# Designing a small binder for a DUF218 protein

How does a small protein hold on to a surface that is mostly oily but carries charges too? Hydrophobic side chains need close-fitting cover, while charged groups need water or a polar partner. A site on a DUF218 domain-containing protein from Chloroflexota poses this problem, with arginines set among aromatic and aliphatic residues.

Target sequence: MGWTPSYLQLIAKPQGNINAADGFALLGFGLRRENGRLTPGDSNLALARWLIQHNPHKHPTITQQGTYLALKTLATQQPHLSLDNWVINLPHDDRVHVDTHGAALQIWLLAQQHHIRRLCLVTHPWQSERARRIFSKLPLDELIIPDYTQIHIPFDPQSIQRWTRGRLHYLFFELCMARPIGHLFGWL

Starting binder: MLLDQFTKKELTEIYEKFEDLFFEYLKDFLDDDDFSDDEKKMMKKKIEKAAKAFISEIYEYLKKNN

Folding the sequences together gives this model.
């Protein structure tokens, strides 16, 4: 039995208008360890650059660790870029496993606390349809999806997260692990 | 088809290293203390079924394009 077209859809279709967003969720993708310290890596830097370009009014932006580190890195390189008062990093906790479903619940709670009504979901394009399905089950006034066909985020071969290192590695993870588990627990 | 976007070298590498990759990915995914033993057993079963289907698709693709 082959996979259905719906199951194989990796990239979410655009939804809503990004200019109407009053907050952003910026999910991480990959992570590096260099000289004993965590660094964002190429994927997270690309995500952070995209966010800065498309959020000039600095609406509240909820990040995971990788995209938070990426934004901090860009801020050290751009003297006029301040992260104060608009970047909200998710609490890092024993984290052995922070999947998209767990992250979505935490992001939803922070969105409520910051009165975000129209949340724009920003992810690696290949993660975006699974993320959209998870976030769509949470009570938000509106979930906004940018046009991912125009967002180019590289995979990072040096990532400590194996599934983010390349296209085929991610495809295996998405179809063989993330999707089956998401369906098992009703997250998708 | 989705596999057409990959080179024969990429697909061959995944196919040849499948067992090692599978065990490493499974270990990383199931090392979460938030899941019960029963939940981990169900997760492993679902992942194994999907992984067998995936590797079969790669094998058939490589065989067809050999």
């Amino acid at each position: 039995m082959g996979w259905t077209p719906s199951y194989l859809q990796l990239i979410a279709k655009p939804q809503g208008n990004i200019n109407a967003a009053d907050g952003f969720a910026l999910l991480g993708f990959g992570l590096r360890r260099e000289n004993g310290r965590l660094t964002p890596g190429d994927s997270n830097l690309a995500l952070a650059r995209w966010l800065i370009q498309h959020n000039p009014h600095k609406h509240p932006t909820i990040t995971q660790q990788g995209t938070y580190l990426a934004l901090k890195t860009l801020a050290t390189q751009q003297p006029h870029l301040s992260l104060d008062n608009w970047v909200i990093n998710l609490p890092h906790d024993d984290r052995v496993h922070v999947d998209t479903h767990g992250a979505a619940l935490q992001i939803w709670l922070l969105a409520q606390q910051h009165h975000i009504r129209r949340l724009c979901l920003v992810t690696h394009p290949w993660q975006s349809e699974r993320a959209r399905r998870i976030f769509s089950k949470l009570p938000l006034d509106e979930l906004i999806i940018p046009d991912y066909t125009q967002i180019h985020i590289p995979f990072d071969p040096q990532s400590i997260q194996r599934w983010t290192r390349g296209r085929l590695h991610y495809l295996f993870f998405e179809l063989c692990m993330a999707r089956p588990i998401g369906h098992l627990f009703g997250w998708l | 088809m989705l596999l057409d976007q990959f080179t024969k070298k990429e697909l061959t590498e995944i196919y040849e290293k499948f067992e090692d990759l599978f065990f490493e990915y499974l270990k990383d995914f199931l090392d979460d203390d938030d899941f019960s033993d029963d939940e981990k057993k169900m997760m492993k079963k679902k992942i194994e079924k999907a992984a067998k289907a995936f590797i079969s698709e790669i094998y058939e693709y490589l065989k067809k394009n050999n």

All structures and binding effects here are computed estimates, and none has been tested by experiment.

The 66-residue binder has an N-terminal loop and two helices joined by another loop. Each design makes substitutions in the running best, initially the starting binder, and is compared with it.

## Design 1

How would F6L, F22W, K46V and A53K change the interaction with the target?

Prediction: They would weaken it greatly.

In the binder's N-terminal loop, F6 lies against target R167, L168 and L171, whereas the smaller leucine reaches only L171. Binder W22 and K53 keep their predecessors' partners, and V46 adds target P180. Losing the ring's coverage is a plausible cause, though it is not tested alone. The starting binder stays.

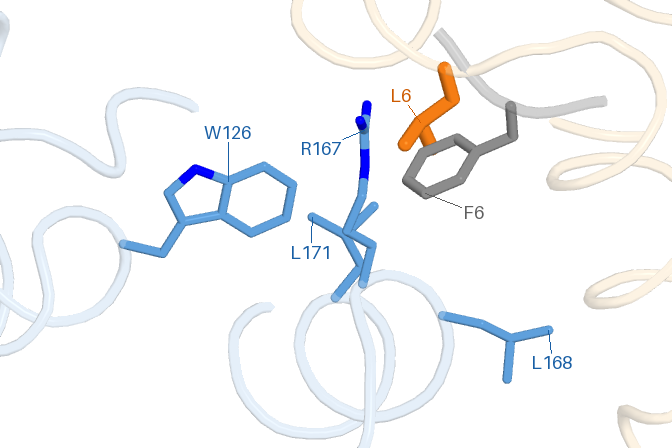
F6L beside target W126, R167, L168 and L171, with the old side chain gray, the new one orange and target residues blue. Only one of the repeated predictions is pictured each time, with dashes for its possible hydrogen bonds; the text goes by what most predictions agree on, which may be fewer bonds.

## Design 2

Would Q5L leave the binder binding the target any differently from the running best?

Prediction: Yes, more weakly.

This loop position keeps its hydrogen bond to target R167, which comes from the backbone and needs no particular side chain. Leucine does lose glutamine's contact with target W126, which may explain the cost in this setting. The substitution is dropped.

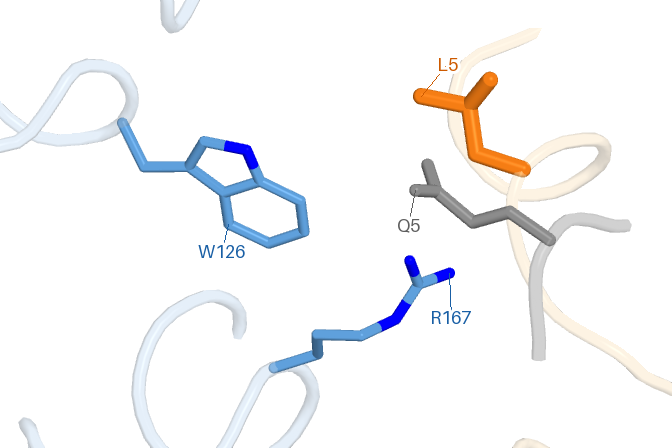
Q5L with target W126 and R167.

## Design 3

Suppose A51G were present. Would this binder become a poorer binder of the target?

Prediction: Yes, a poorer one.

Binder A51, in the second helix, rests its methyl group on target C176, which glycine only grazes. Glycine also tends to destabilize helices, so both fit and folding may suffer. Alanine stays.

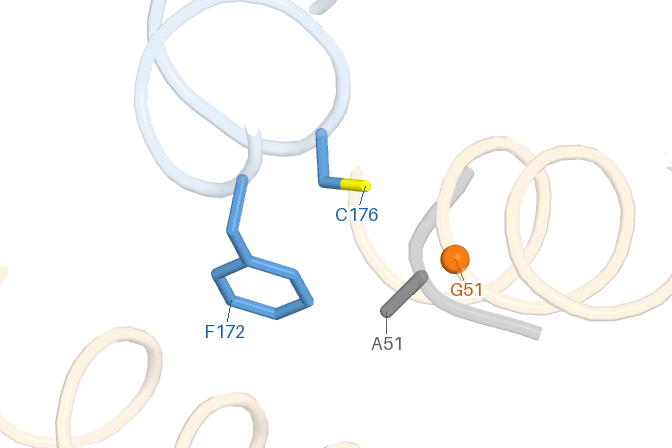
A51G near target F172 and C176.

## Design 4

What's the binding outcome of M1N with A53Q?

Prediction: An improvement.

Neither methionine nor asparagine at the binder's tip holds a steady target contact. In the second helix, Q53 meets target W3 just as alanine does. Its longer side chain might cover more of the ring, but the contacts do not explain the gain. This becomes the running best.

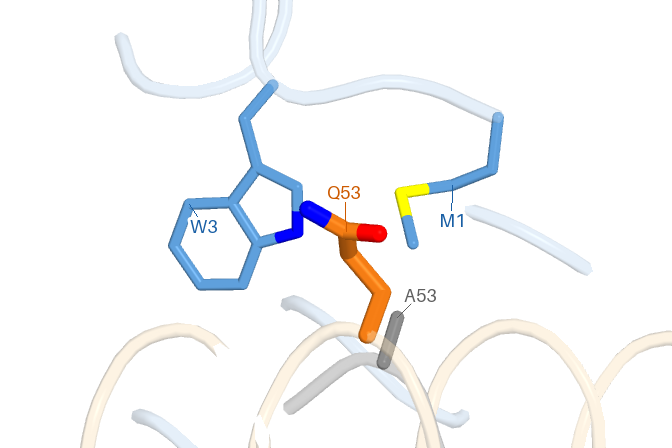
A53Q with target M1 and W3.

## Design 5

How would D28E, F35Y and F54L change the interaction with the target?

Prediction: They likely wouldn't change it.

Binder E28 preserves the salt bridge to target R162. In the connecting loop, Y35 keeps target F185 but loses W187. Binder L54 retains target W3, F172 and C176 while giving up L171 and L175, and binder L21 comes to touch F172. An aromatic ring at binder position 54 therefore seems dispensable. Design 4 remains the running best.

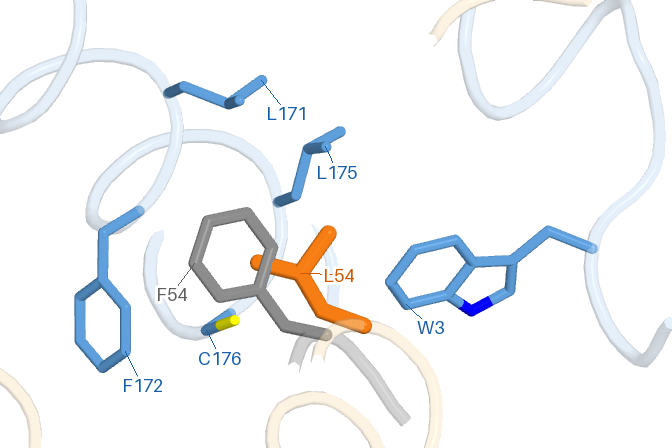
F54L among target W3, L171, F172, L175 and C176.

## Design 6

Would E10Y, L11I, Q53F and E57F leave the binder binding the target any differently from the running best?

Prediction: Yes, far more weakly.

In the running best, binder E10 forms a salt bridge with target R167, L11 brushes target L168, and Q53 and E57 flank target W3. The variant trades three polar side chains for rings and has no reliable modelled placement. The missing charge is one suspect among several. Nothing is kept.

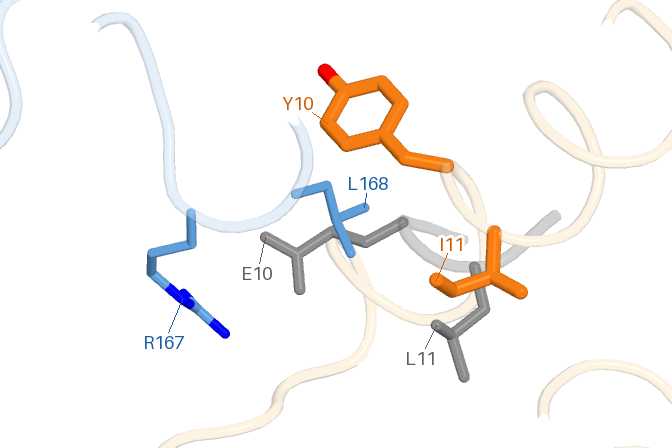
E10Y and L11I, overlaid on the earlier design's pose, near target R167 and L168.

## Design 7

Suppose D28E alone were present. Would this binder become a poorer binder of the target?

Prediction: No, about as good as before.

Either acid at this first-helix position pairs with target R162, whose long, flexible side chain can presumably accommodate the extra methylene. Design 4 stays.

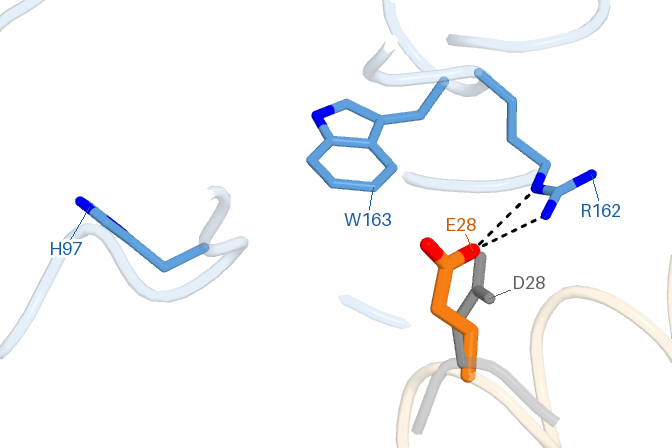
D28E with target H97, R162 and W163.

## Design 8

What's the binding outcome of Q5W with Q53W?

Prediction: A reduction.

Both tryptophans keep the old contacts and add others: binder W5 reaches target L10 and I11, and binder W53 reaches target Y7 and L8. Meanwhile binder F54 loses target W3. The bulky rings may disturb existing packing, so touching more of the target need not help. Both are dropped.

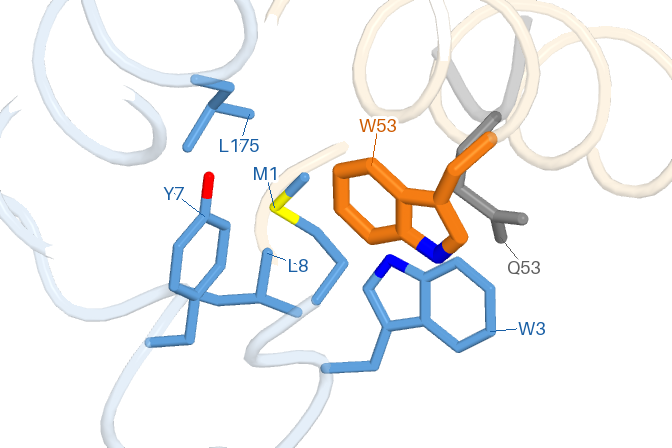
Q53W among target M1, W3, Y7, L8 and L175.

## Design 9

How would E10F and I14F change the interaction with the target?

Prediction: They would weaken it greatly.

These positions sit a turn apart in the binder's first helix, where E10 pairs with target R167 and I14 lies against target L168. With phenylalanine at both, no dependable binding position emerges. The lost salt bridge, crowding, or both could be responsible. Design 4 stays.

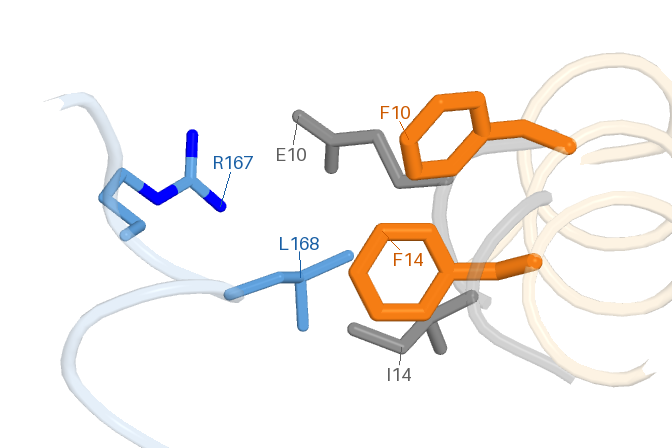
I14F and E10F, superimposed on the earlier design's pose, beside target R167 and L168.

## Design 10

Would Q5L, F22T, E24M and F54L leave the binder binding the target any differently from the running best?

Prediction: Yes, more strongly.

Binder T22 largely withdraws from target F172, as does F18, while binder L21 and A51 now meet that ring and L54 keeps hold of it. Binder M24 lies along target R162 without glutamate's salt bridge, though D28 remains to supply one. Binder L5 again loses target W126.

Smaller side chains may let the helices settle better around target F172, but no single substitution can take the credit. Even Q5L, unfavorable alone, is carried along as this becomes the running best.

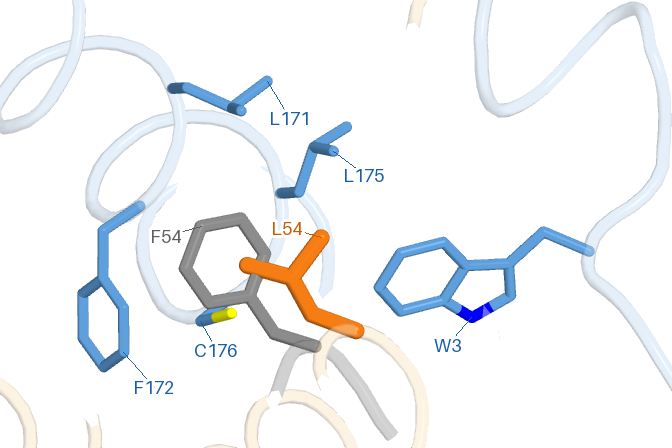
F54L with target W3, L171, F172, L175 and C176.

## Design 11

Suppose M24D, Y25W, D28E and L54W were present. Would this binder become a poorer binder of the target?

Prediction: Yes, a much poorer one.

Binder D24 and E28 both form salt bridges with target R162. Binder W25 keeps tyrosine's packing partners but, lacking its hydroxyl, loses the hydrogen bond to target H169. Binder W54 gains target L8 and L175 and loses F172. The missing bond and added bulk are likelier culprits than D28E, which was neutral alone. Design 10 stays.

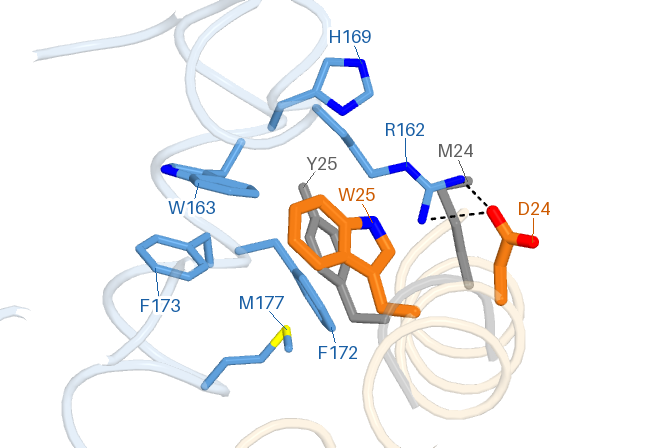
Y25W and M24D with target R162, W163, H169, F172, F173 and M177.

## Design 12

What's the binding outcome of L2A?

Prediction: An improvement.

Binder L2 touches target L8, L10, L171 and L175. Alanine keeps the L10 packing and forms a backbone-to-backbone hydrogen bond with L8. Nearby, binder N1 reaches target L8 and binder L5 meets target W126, while farther off binder D34 pairs with target R95. The small side chain probably lets the two backbones draw together. This becomes the running best.

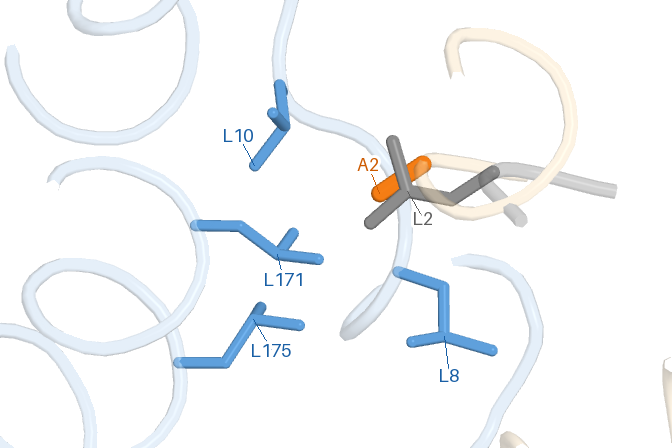
L2A with target L8, L10, L171 and L175.

## Design 13

How would F6I, Y25S, D28E and A50E change the interaction with the target?

Prediction: They would weaken it greatly.

Two widely connected rings disappear together: binder F6, by target L168 and L171, and binder Y25, by target W163, F172 and F173. A50E also introduces charge where alanine meets target C176 and P180. The variant cannot be placed with confidence, so these possible costs cannot be separated. Design 12 stays.

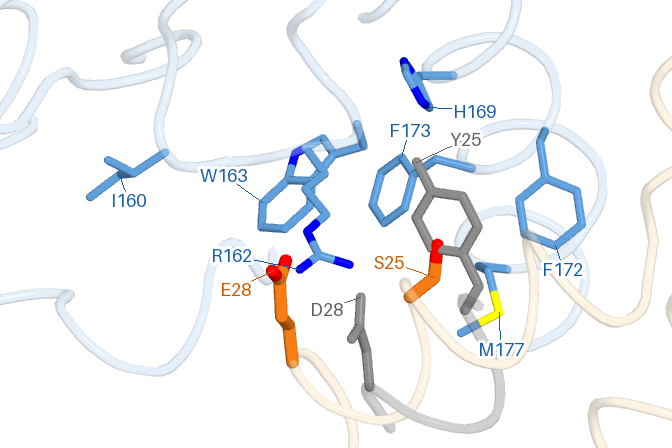
Y25S and D28E with target R162, W163, H169, F172, F173 and M177.

## Design 14

Would E10L, F18D, K46M and E57M leave the binder binding the target any differently from the running best?

Prediction: Yes, far more weakly.

Leucine cannot replace binder E10's salt bridge to target R167, and methionine cannot reproduce binder E57's hydrogen bond to the backbone of target W3. F18D puts an acid near target F172, while K46M removes a charge beside target L184. The modelled placement is unreliable, leaving the cause open. Nothing is kept.

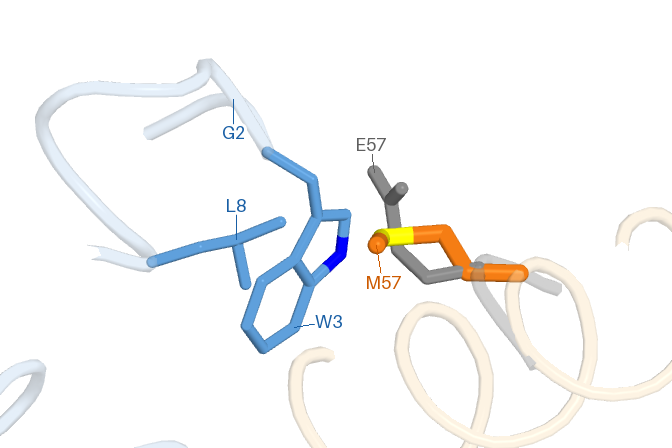
E57M near target G2, W3 and L8.

## Design 15

Suppose Y25A, I47V and A51S were present. Would this binder become a poorer binder of the target?

Prediction: Yes, a poorer one.

Binder A25 still touches target F172 and M177, but loses R162, W163, F173 and the hydrogen bond to H169. Binder V47 and S51 keep the existing contacts, making the missing tyrosine the likeliest cause. Design 12 stays.

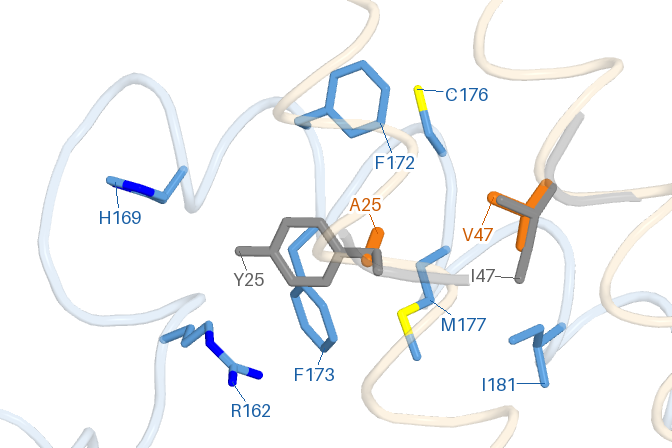
Y25A and I47V with target R162, H169, F172, F173, C176, M177 and I181.

## Design 16

What's the binding outcome of F6K, M43L and Q53M?

Prediction: A large reduction.

Binder F6 nestles among target W126, R167, L168 and L171, so lysine would bring a positive charge near an arginine and an oily patch. The other substitutions alter side chains facing target I181 and F185 (M43L) and W3 (Q53M). No trustworthy arrangement emerges, and blaming F6K remains an inference. All are dropped.

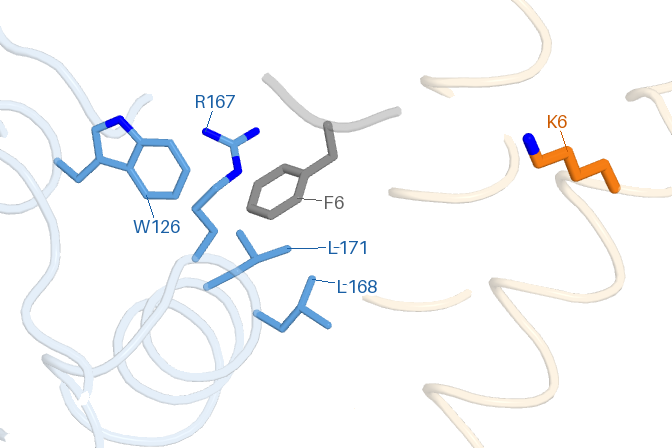
F6K, placed on the earlier design's pose, among target W126, R167, L168 and L171.

## Design 17

How would F18I, D28E and I47V change the interaction with the target?

Prediction: They would strengthen it.

Binder I18, like phenylalanine, only skims target F172, and E28 keeps the salt bridge to target R162. Binder V47 adds target C176 to M177 and I181. Elsewhere, binder I14 gains target L171 and F172, and F29 gains target W163, though A51 loses target F172. Trimming bulk may let the helices sit closer, but the gain belongs to the set. This becomes the running best.

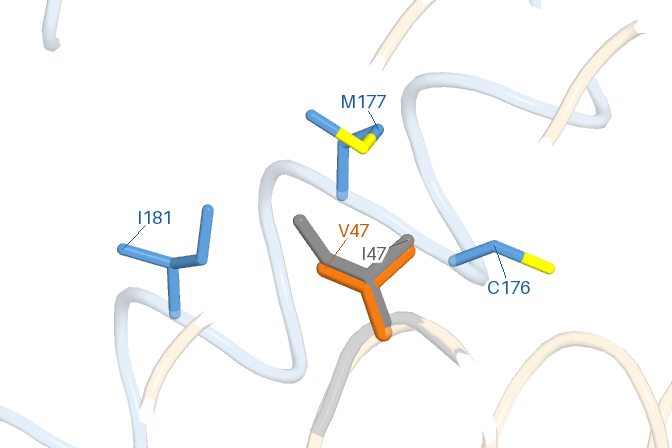
I47V with target C176, M177 and I181.

## Design 18

Would F6I, E10V and E28G leave the binder binding the target any differently from the running best?

Prediction: Yes, far more weakly.

The binder gives up the ring beside target L168 and L171, along with the acids that pair with target R167 and R162. Glycine may also loosen the first helix. With no convincing placement, the individual effects are unknown. Design 17 stays.

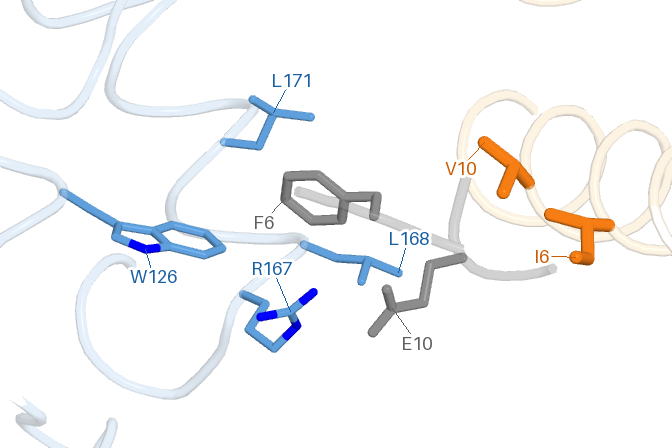
F6I and E10V, laid over the earlier design's pose, near target W126, R167, L168 and L171.

## What this target wants

Design 17 is the overall best, with a confidently modelled interface and far better predicted binding than the starting binder.

Final sequence: NALDLFTKKELTEIYEKIEDLTFMYLKEFLDDDDFSDDEKKMMKKKVEKAAKQLISEIYEYLKKNN

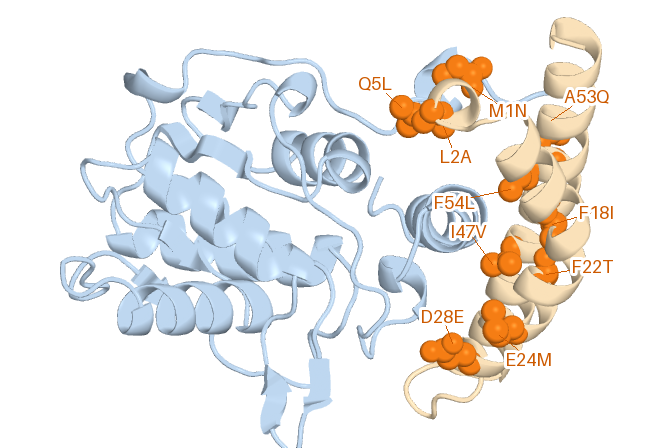
The final complex, with the target pale blue, the binder pale orange and side chains that differ from the start as orange spheres.

The predictions favor two aromatic anchors on the binder: F6 against target W126, R167, L168 and L171, and Y25 among target W163, F172 and F173, hydrogen-bonded to H169. They also favor acids at binder positions 10 and 28, facing target R167 and R162, with either aspartate or glutamate serving at 28. Every design replacing F6, E10 or Y25 fares worse, although each carries other substitutions too.

Around the anchors, the predictions favor modest side chains. Binder A2 allows backbone pairing with target L8, while I14, L21, V47 and L54 cover the hydrophobic stretch around target F172 and C176. Binder Q53 and E57 meet target W3, and F35 and M43 cover target F185, though none of these is tested alone.

The predictions argue against glycine at binder position 51, against trading the arginines' acidic partners at 10 and 28 for uncharged residues, and against adding large rings simply to touch more of the target.